Scientist: A lone tyrosine, among lysines, arginines and a few hydrophobic side chains, marks this site on an archaeal DDE-1 domain-containing protein.

The target sequence is: MVVKEKRGRKRYILFQHNGKSKRKIIENFFGQYSSIINGKIRWKLVKLETDKGIILVDHKKSHQTRELIDNKGKEIGIKPLKTSGTLKSLMKA

The starting minibinder, 91 residues long, is: MSKSDQIFILRHKMSMISERYNEVKAFEDPSKAIRKGMILMRASMLYSQYEGALKGLKSGELSLREVSDFIDYADIQKPMLSDLIDDFFNQ

How do they meet?

Colleague: Every structure here, and every gain, loss or unchanged result, is a computational estimate rather than a measurement. The binder's helix 1 lays F8, I9 and H12 across a patch formed by target Y12, V46, L87 and M91. Helix 3 offers aspartates to target K4, R9 and K88. Each round is compared with the baseline, the best design so far.

Scientist: Does M1E+Y73F+D86E cost us anything in binding to the target?

Colleague: Yes, predicted binding falls. In the baseline, loop residue M1 touches target K88, while on helix 3, Y73 lies against target V2, V3 and K4, and D86 pairs with target R9. The variant has no reliable pose, and no single replacement can be blamed.

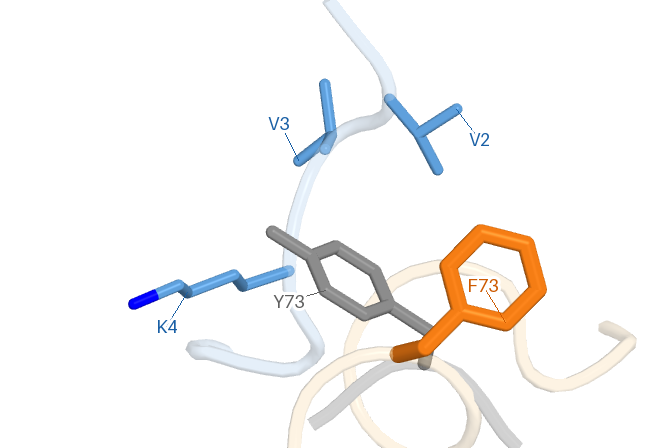
Y73F overlaid on the earlier pose near target V2, V3 and K4, with the old side chain gray, the new one orange and target residues blue. The close-ups each come from a single predicted structure, whose polar contacts are dashed; the discussion ignores those that don't recur across predictions.

Scientist: Briefly: K78Q and binding?

Colleague: Improves it, in the prediction, so Q78 joins the baseline. Neither side chain at this helix 3 position holds a steady target contact, but the pose shifts. Binder M16, I71 and D75 now meet target K10, K88 and T86, respectively, while binder K13 and D72 let go of target E5. Shedding a positive charge may suit so basic a site.

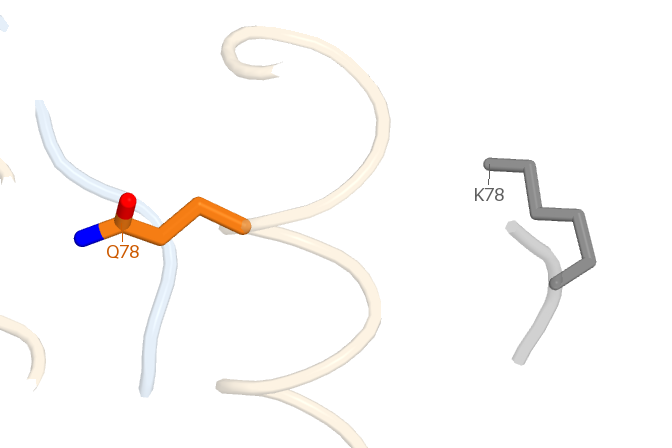
K78Q, with the old binder overlaid on the new pose and no target residue close enough to draw.

Scientist: After H12L, does the binder bind the target more or less avidly?

Colleague: Far less avidly, by the prediction. H12 on helix 1 hydrogen-bonds to target Y12 and nestles against Y12, V46 and L87. With leucine, no convincing pose emerges. Hydrophobic bulk apparently cannot stand in for a flat ring that also hydrogen-bonds.

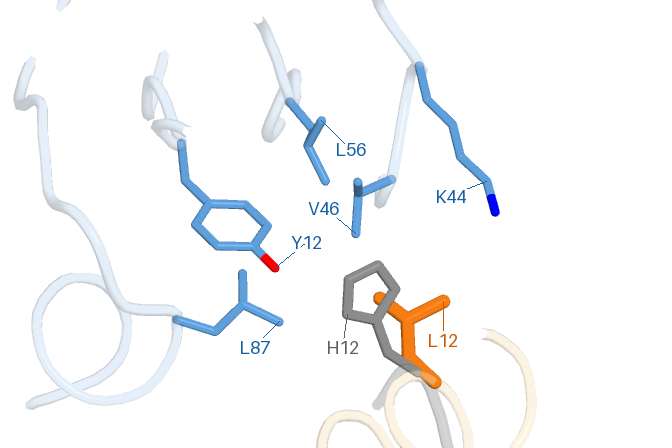
H12L overlaid on the earlier pose, among target Y12, K44, V46, L56 and L87.

Scientist: Does M16E cost us any binding?

Colleague: No, it gains predicted binding and is carried forward. The methionine on helix 1 rests against target K10 and L56, whereas glutamate forms salt bridges with target K10 and K44. A carboxylate between lysines probably earns more than nonpolar packing does here.

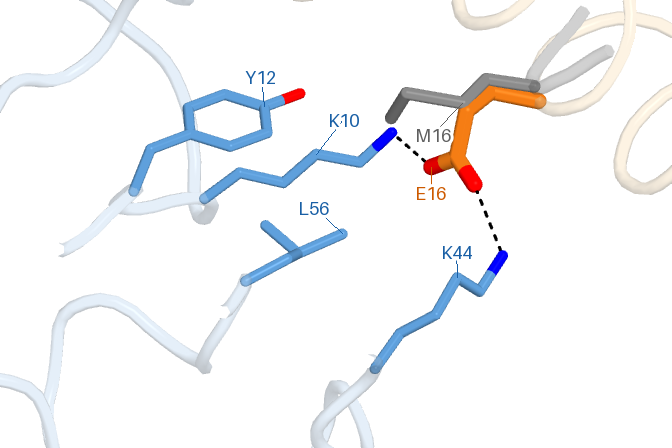
M16E beside target K10, Y12, K44 and L56.

Scientist: In short: D72E+D75Y+N90E and binding?

Colleague: Impairs it severely, as modelled, leaving no dependable pose. All are on helix 3, where D72 pairs with target K88, D75 lies against target T86 and N90 only grazes target K40. The longer acid or the bulky tyrosine might spoil the fit, but their effects cannot be separated.

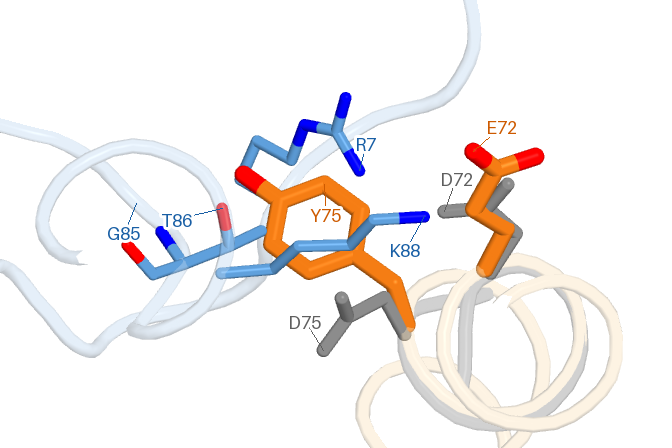
D75Y and D72E overlaid on the earlier pose, near target R7, G85, T86 and K88.

Scientist: After S68D, is binding more or less avid?

Colleague: Apparently neither; predicted binding looks unchanged, and the baseline keeps serine. This helix 3 position trades hydrogen bonding with target K88 for a salt bridge to the same lysine, perhaps an even exchange.

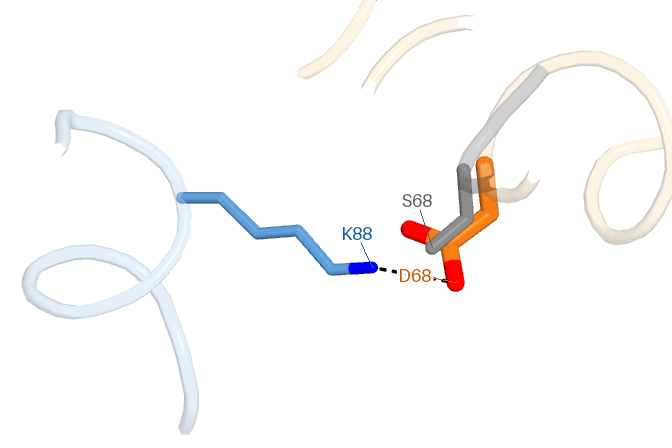
S68D beside target K88.

Scientist: Does S82G cost us anything?

Colleague: No cost; computed binding holds, and the baseline stays. Neither residue at this helix 3 position steadily touches the target. The pose shifts, pairing binder E23 with target R7 but bringing binder R20 near that same positive charge, and binder E19 loses target K44. These changes may cancel out.

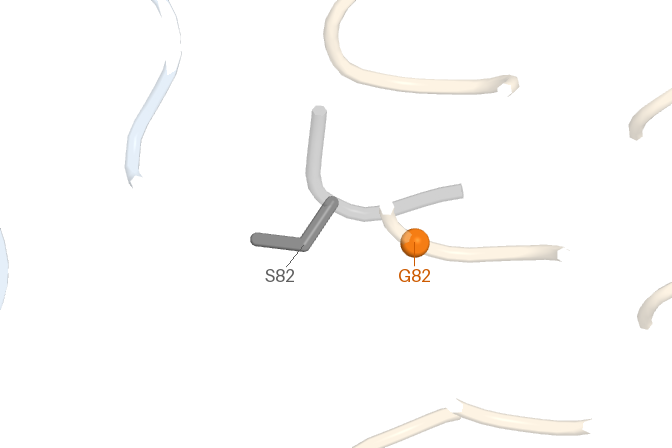
S82G, with no target residue close enough to draw.

Scientist: Briefly: I9M+S68D+I76A and binding?

Colleague: Impairs it greatly in the prediction, and the placement becomes uncertain. I9 on helix 1 fits against target L87, K88 and M91, while I76 on helix 3 has no lasting target contact. Since S68D alone is neutral, suspicion falls on the flexible methionine, on lost support within the binder from the small alanine, or on the combination.

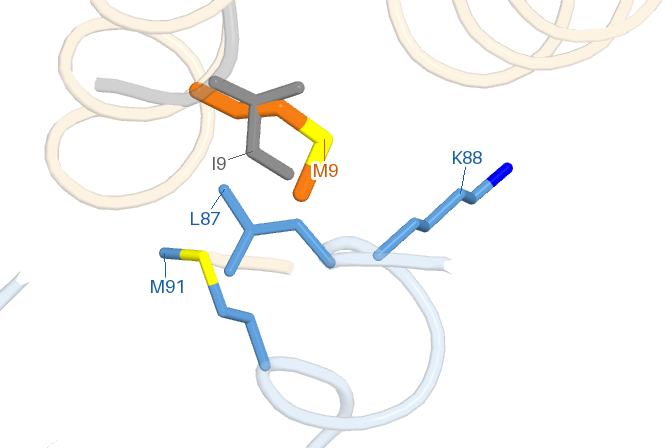
I9M beside target L87, K88 and M91.

Scientist: With H12I, does the binder hold on more or less avidly?

Colleague: Much less avidly, the prediction suggests. The binder adopts a different pose, with I12 against target I36, Q64 and E67, away from the histidine's partners. Like leucine, isoleucine cannot hydrogen-bond to target Y12 through its side chain, which may be why the original placement is lost.

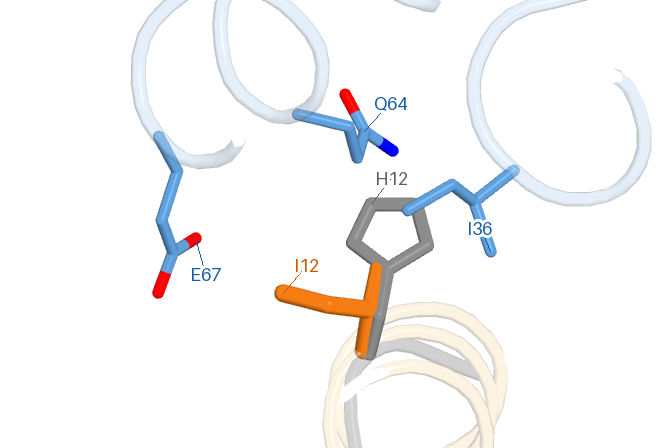
H12I near target I36, Q64 and E67, with the old binder overlaid on the new pose.

Scientist: Is there a binding cost to F8L+S68R?

Colleague: Yes, a large predicted loss, with no trustworthy pose. F8 on helix 1 spreads its ring over target V46, K47 and M91, and S68 hydrogen-bonds to target K88. Leucine offers less surface, and arginine would put a positive charge beside that lysine. Either could hurt.

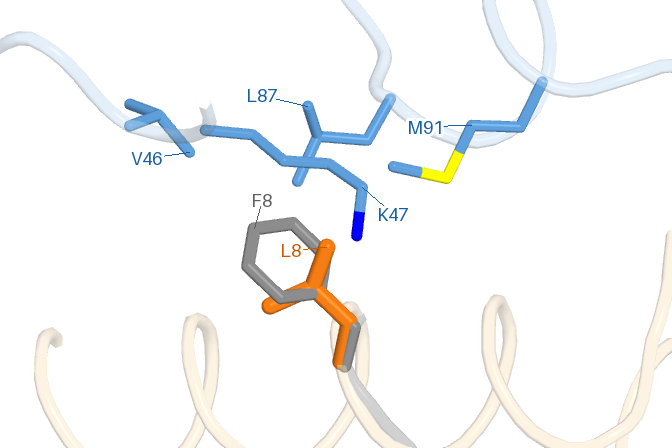
F8L overlaid on the earlier pose, near target V46, K47, L87 and M91.

Scientist: In brief: H12L+I76N and binding?

Colleague: Impairs it, as computed. The binder sits differently, with L12 against target Q64 and E67 instead of the patch around target Y12. Binder position 76 has no steady target contact before or after. Losing the histidine is the likely cause, given the result of H12L alone.

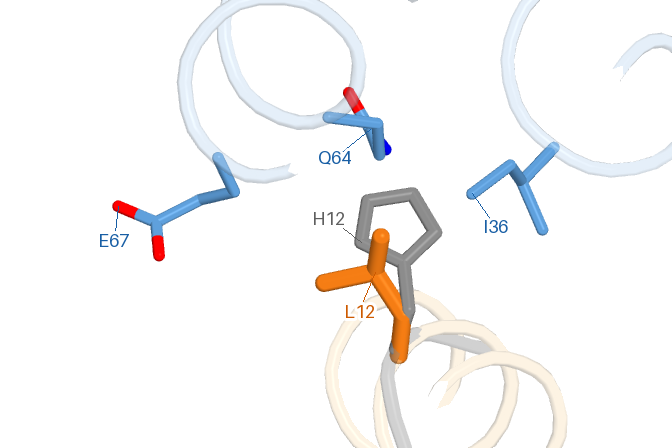
H12L near target I36, Q64 and E67, with the old binder overlaid on the new pose.

Scientist: After Q6L, more avid binding or less?

Colleague: Apparently neither; modelled binding is about the same, so the baseline stands. Neither glutamine nor leucine at this helix 1 position engages the target steadily. Binder D83 picks up a salt bridge to target R9, without evident benefit.

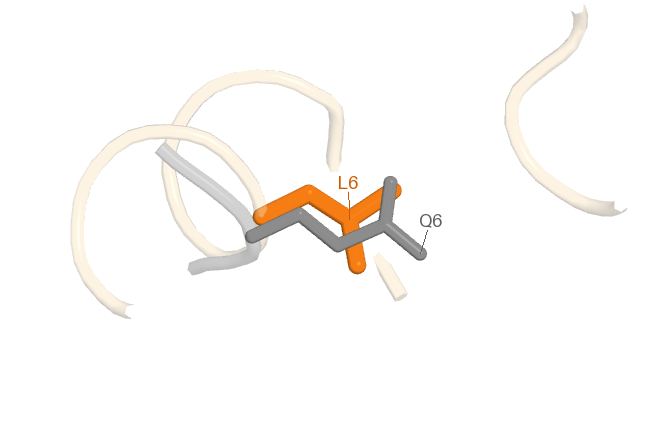
Q6L, with no target residue near enough to show.

Scientist: Does F8I+E16N+D75A cost us binding?

Colleague: Yes, predicted binding drops sharply, and no pose is credible. The replacements remove the aromatic ring on target V46, K47 and M91, the charge that pairs with target K10 and K44, and most of the side chain against target T86. Any of these losses could contribute.

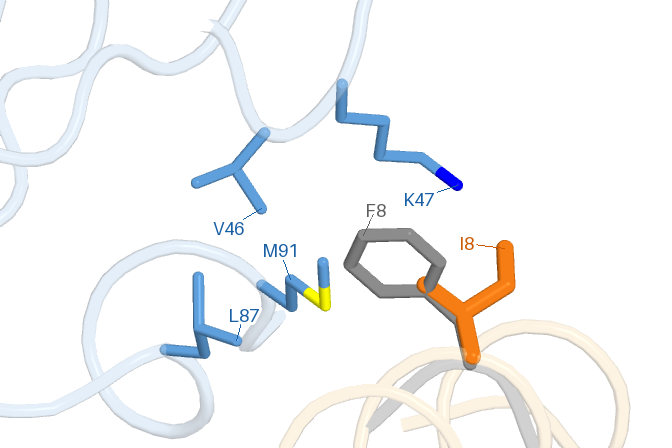
F8I overlaid on the earlier pose, near target V46, K47, L87 and M91.

Scientist: Briefly: L64K+S68D+S82G and binding?

Colleague: Improves it, by the prediction, and all three helix 3 replacements enter the baseline. D68 retains a backbone hydrogen bond with target K88, positions 64 and 82 still lack steady target contacts, and binder D83 gains a salt bridge to target R9. S68D and S82G are each neutral alone, which points to L64K or the combination. The contacts do not settle why.

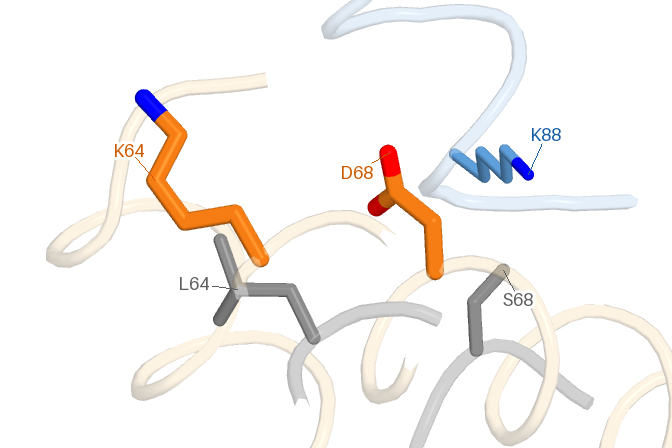
S68D and L64K, shown with target K88.

Scientist: After D75T, does it bind more or less avidly?

Colleague: Far less avidly, as modelled. The aspartate on helix 3 sits against target T86, and with threonine the binder finds no reliable placement. Threonine removes a negative charge near a basic surface, and its branched side chain is a poor helix former, so either charge or shape may matter.

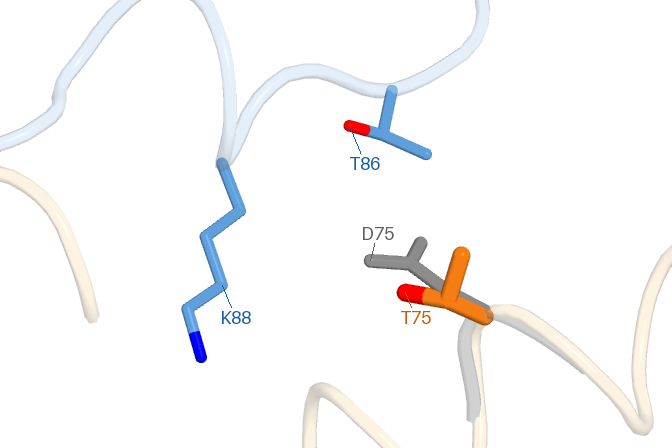
D75T overlaid on the earlier pose, beside target T86 and K88.

Scientist: Do we give up any binding with E16I+D87E?

Colleague: Yes, computed binding weakens. I16 still touches target K10, but the glutamate's salt bridges to target K10 and K44 are gone, and binder E19 also parts from K44. On helix 3, D87 only brushes target K6, and E87 has no steady partner. The lost charge at position 16 is the likelier cause, in keeping with M16E.

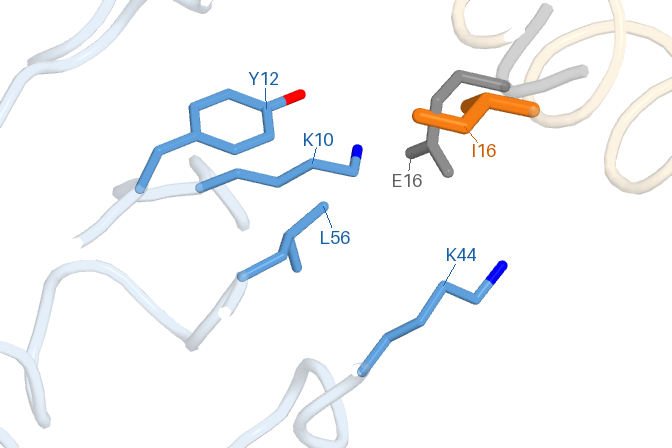
E16I beside target K10, Y12, K44 and L56.

Scientist: In short: P79E and binding?

Colleague: Impairs it badly, in the prediction. The proline in helix 3 rests against target R9, whereas glutamate makes no lasting contact despite its complementary charge. Binder E16, I71 and D75 also lose target K44, K88 and T86, respectively. Proline may give the helix a local shape that keeps the wider interface aligned.

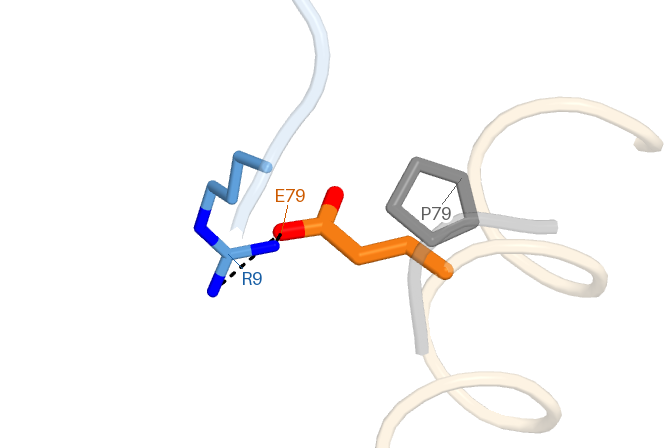
P79E beside target R9.

Scientist: After Q6L+K13S, is the target bound more or less avidly?

Colleague: Much more avidly, the prediction says, and both are kept. Neither helix 1 position has a steady target contact before or after. Elsewhere, binder M1 reaches target K92 and binder D83 gains packing and a salt bridge with target R7, though binder D72 stops packing against target K88. Q6L alone is neutral on an earlier baseline, which suggests K13S matters, alone or with it. K13 lies near target K10 in the starting design, so reduced repulsion is plausible.

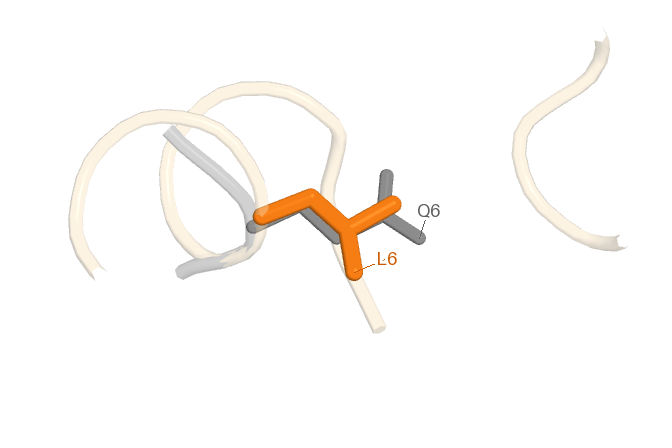
Q6L, with no target residue close enough to draw.

Scientist: Does M1S+I9Y+D83Q cost us anything in binding?

Colleague: Yes, a great deal of predicted binding is lost, and the pose is unresolved. In the baseline, M1 covers target K88, M91 and K92, I9 fits against target L87, K88 and M91, and D83 pairs with target R7 and R9. Serine offers less packing, tyrosine may be too large, and glutamine lacks the charge. Their shares are unknown.

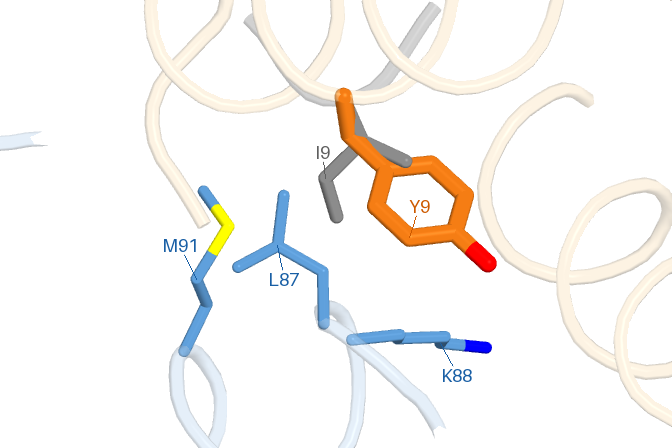
I9Y beside target L87, K88 and M91.

Scientist: Which design comes out best overall?

Colleague: The one carrying Q6L+K13S+M16E+L64K+S68D+K78Q+S82G. It is predicted to bind far better than the start, and its interface is modelled with confidence.

Its sequence is: MSKSDLIFILRHSMSEISERYNEVKAFEDPSKAIRKGMILMRASMLYSQYEGALKGLKSGELSKREVDDFIDYADIQQPMLGDLIDDFFNQ

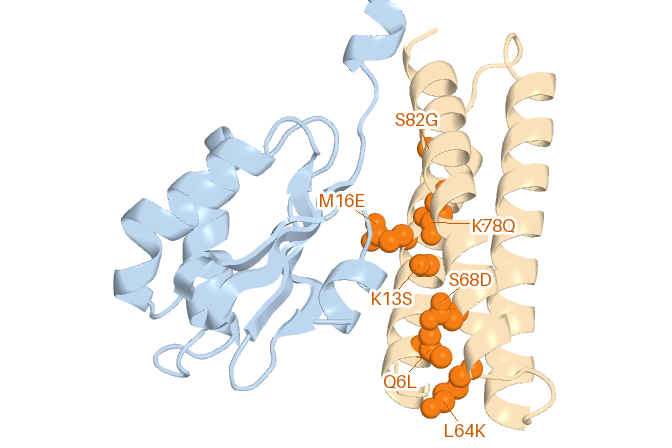
The final complex, with the target pale blue, the binder pale orange and the side chains that differ from the start as orange spheres.

Scientist: So what does this target want from a binder?

Colleague: On helix 1, the predictions favor a histidine at position 12, hydrogen-bonded to target Y12. Beside it, hydrophobic F8 and I9 cover target V46, L87 and M91, although those two are only ever replaced alongside other residues. Acids meet the surrounding positive charges: binder E16 pairs with target K10 and K44, E19 with target K44, D68 and D72 with target K88, and D83 with target R7 and R9. On helix 3, the predictions also favor keeping D75 against target T86 and P79 against target R9. A neutral polar side chain does better than lysine at binder position 78, where glutamine ends up hydrogen-bonded to target K10, and probably at position 13 too.

They disfavor leucine or isoleucine at binder position 12, an uncharged residue at 16 and threonine at 75. Nor do they reward acid everywhere: glutamate helps at 16, where it reaches the target's lysines, but is strongly disfavored in place of the proline at 79.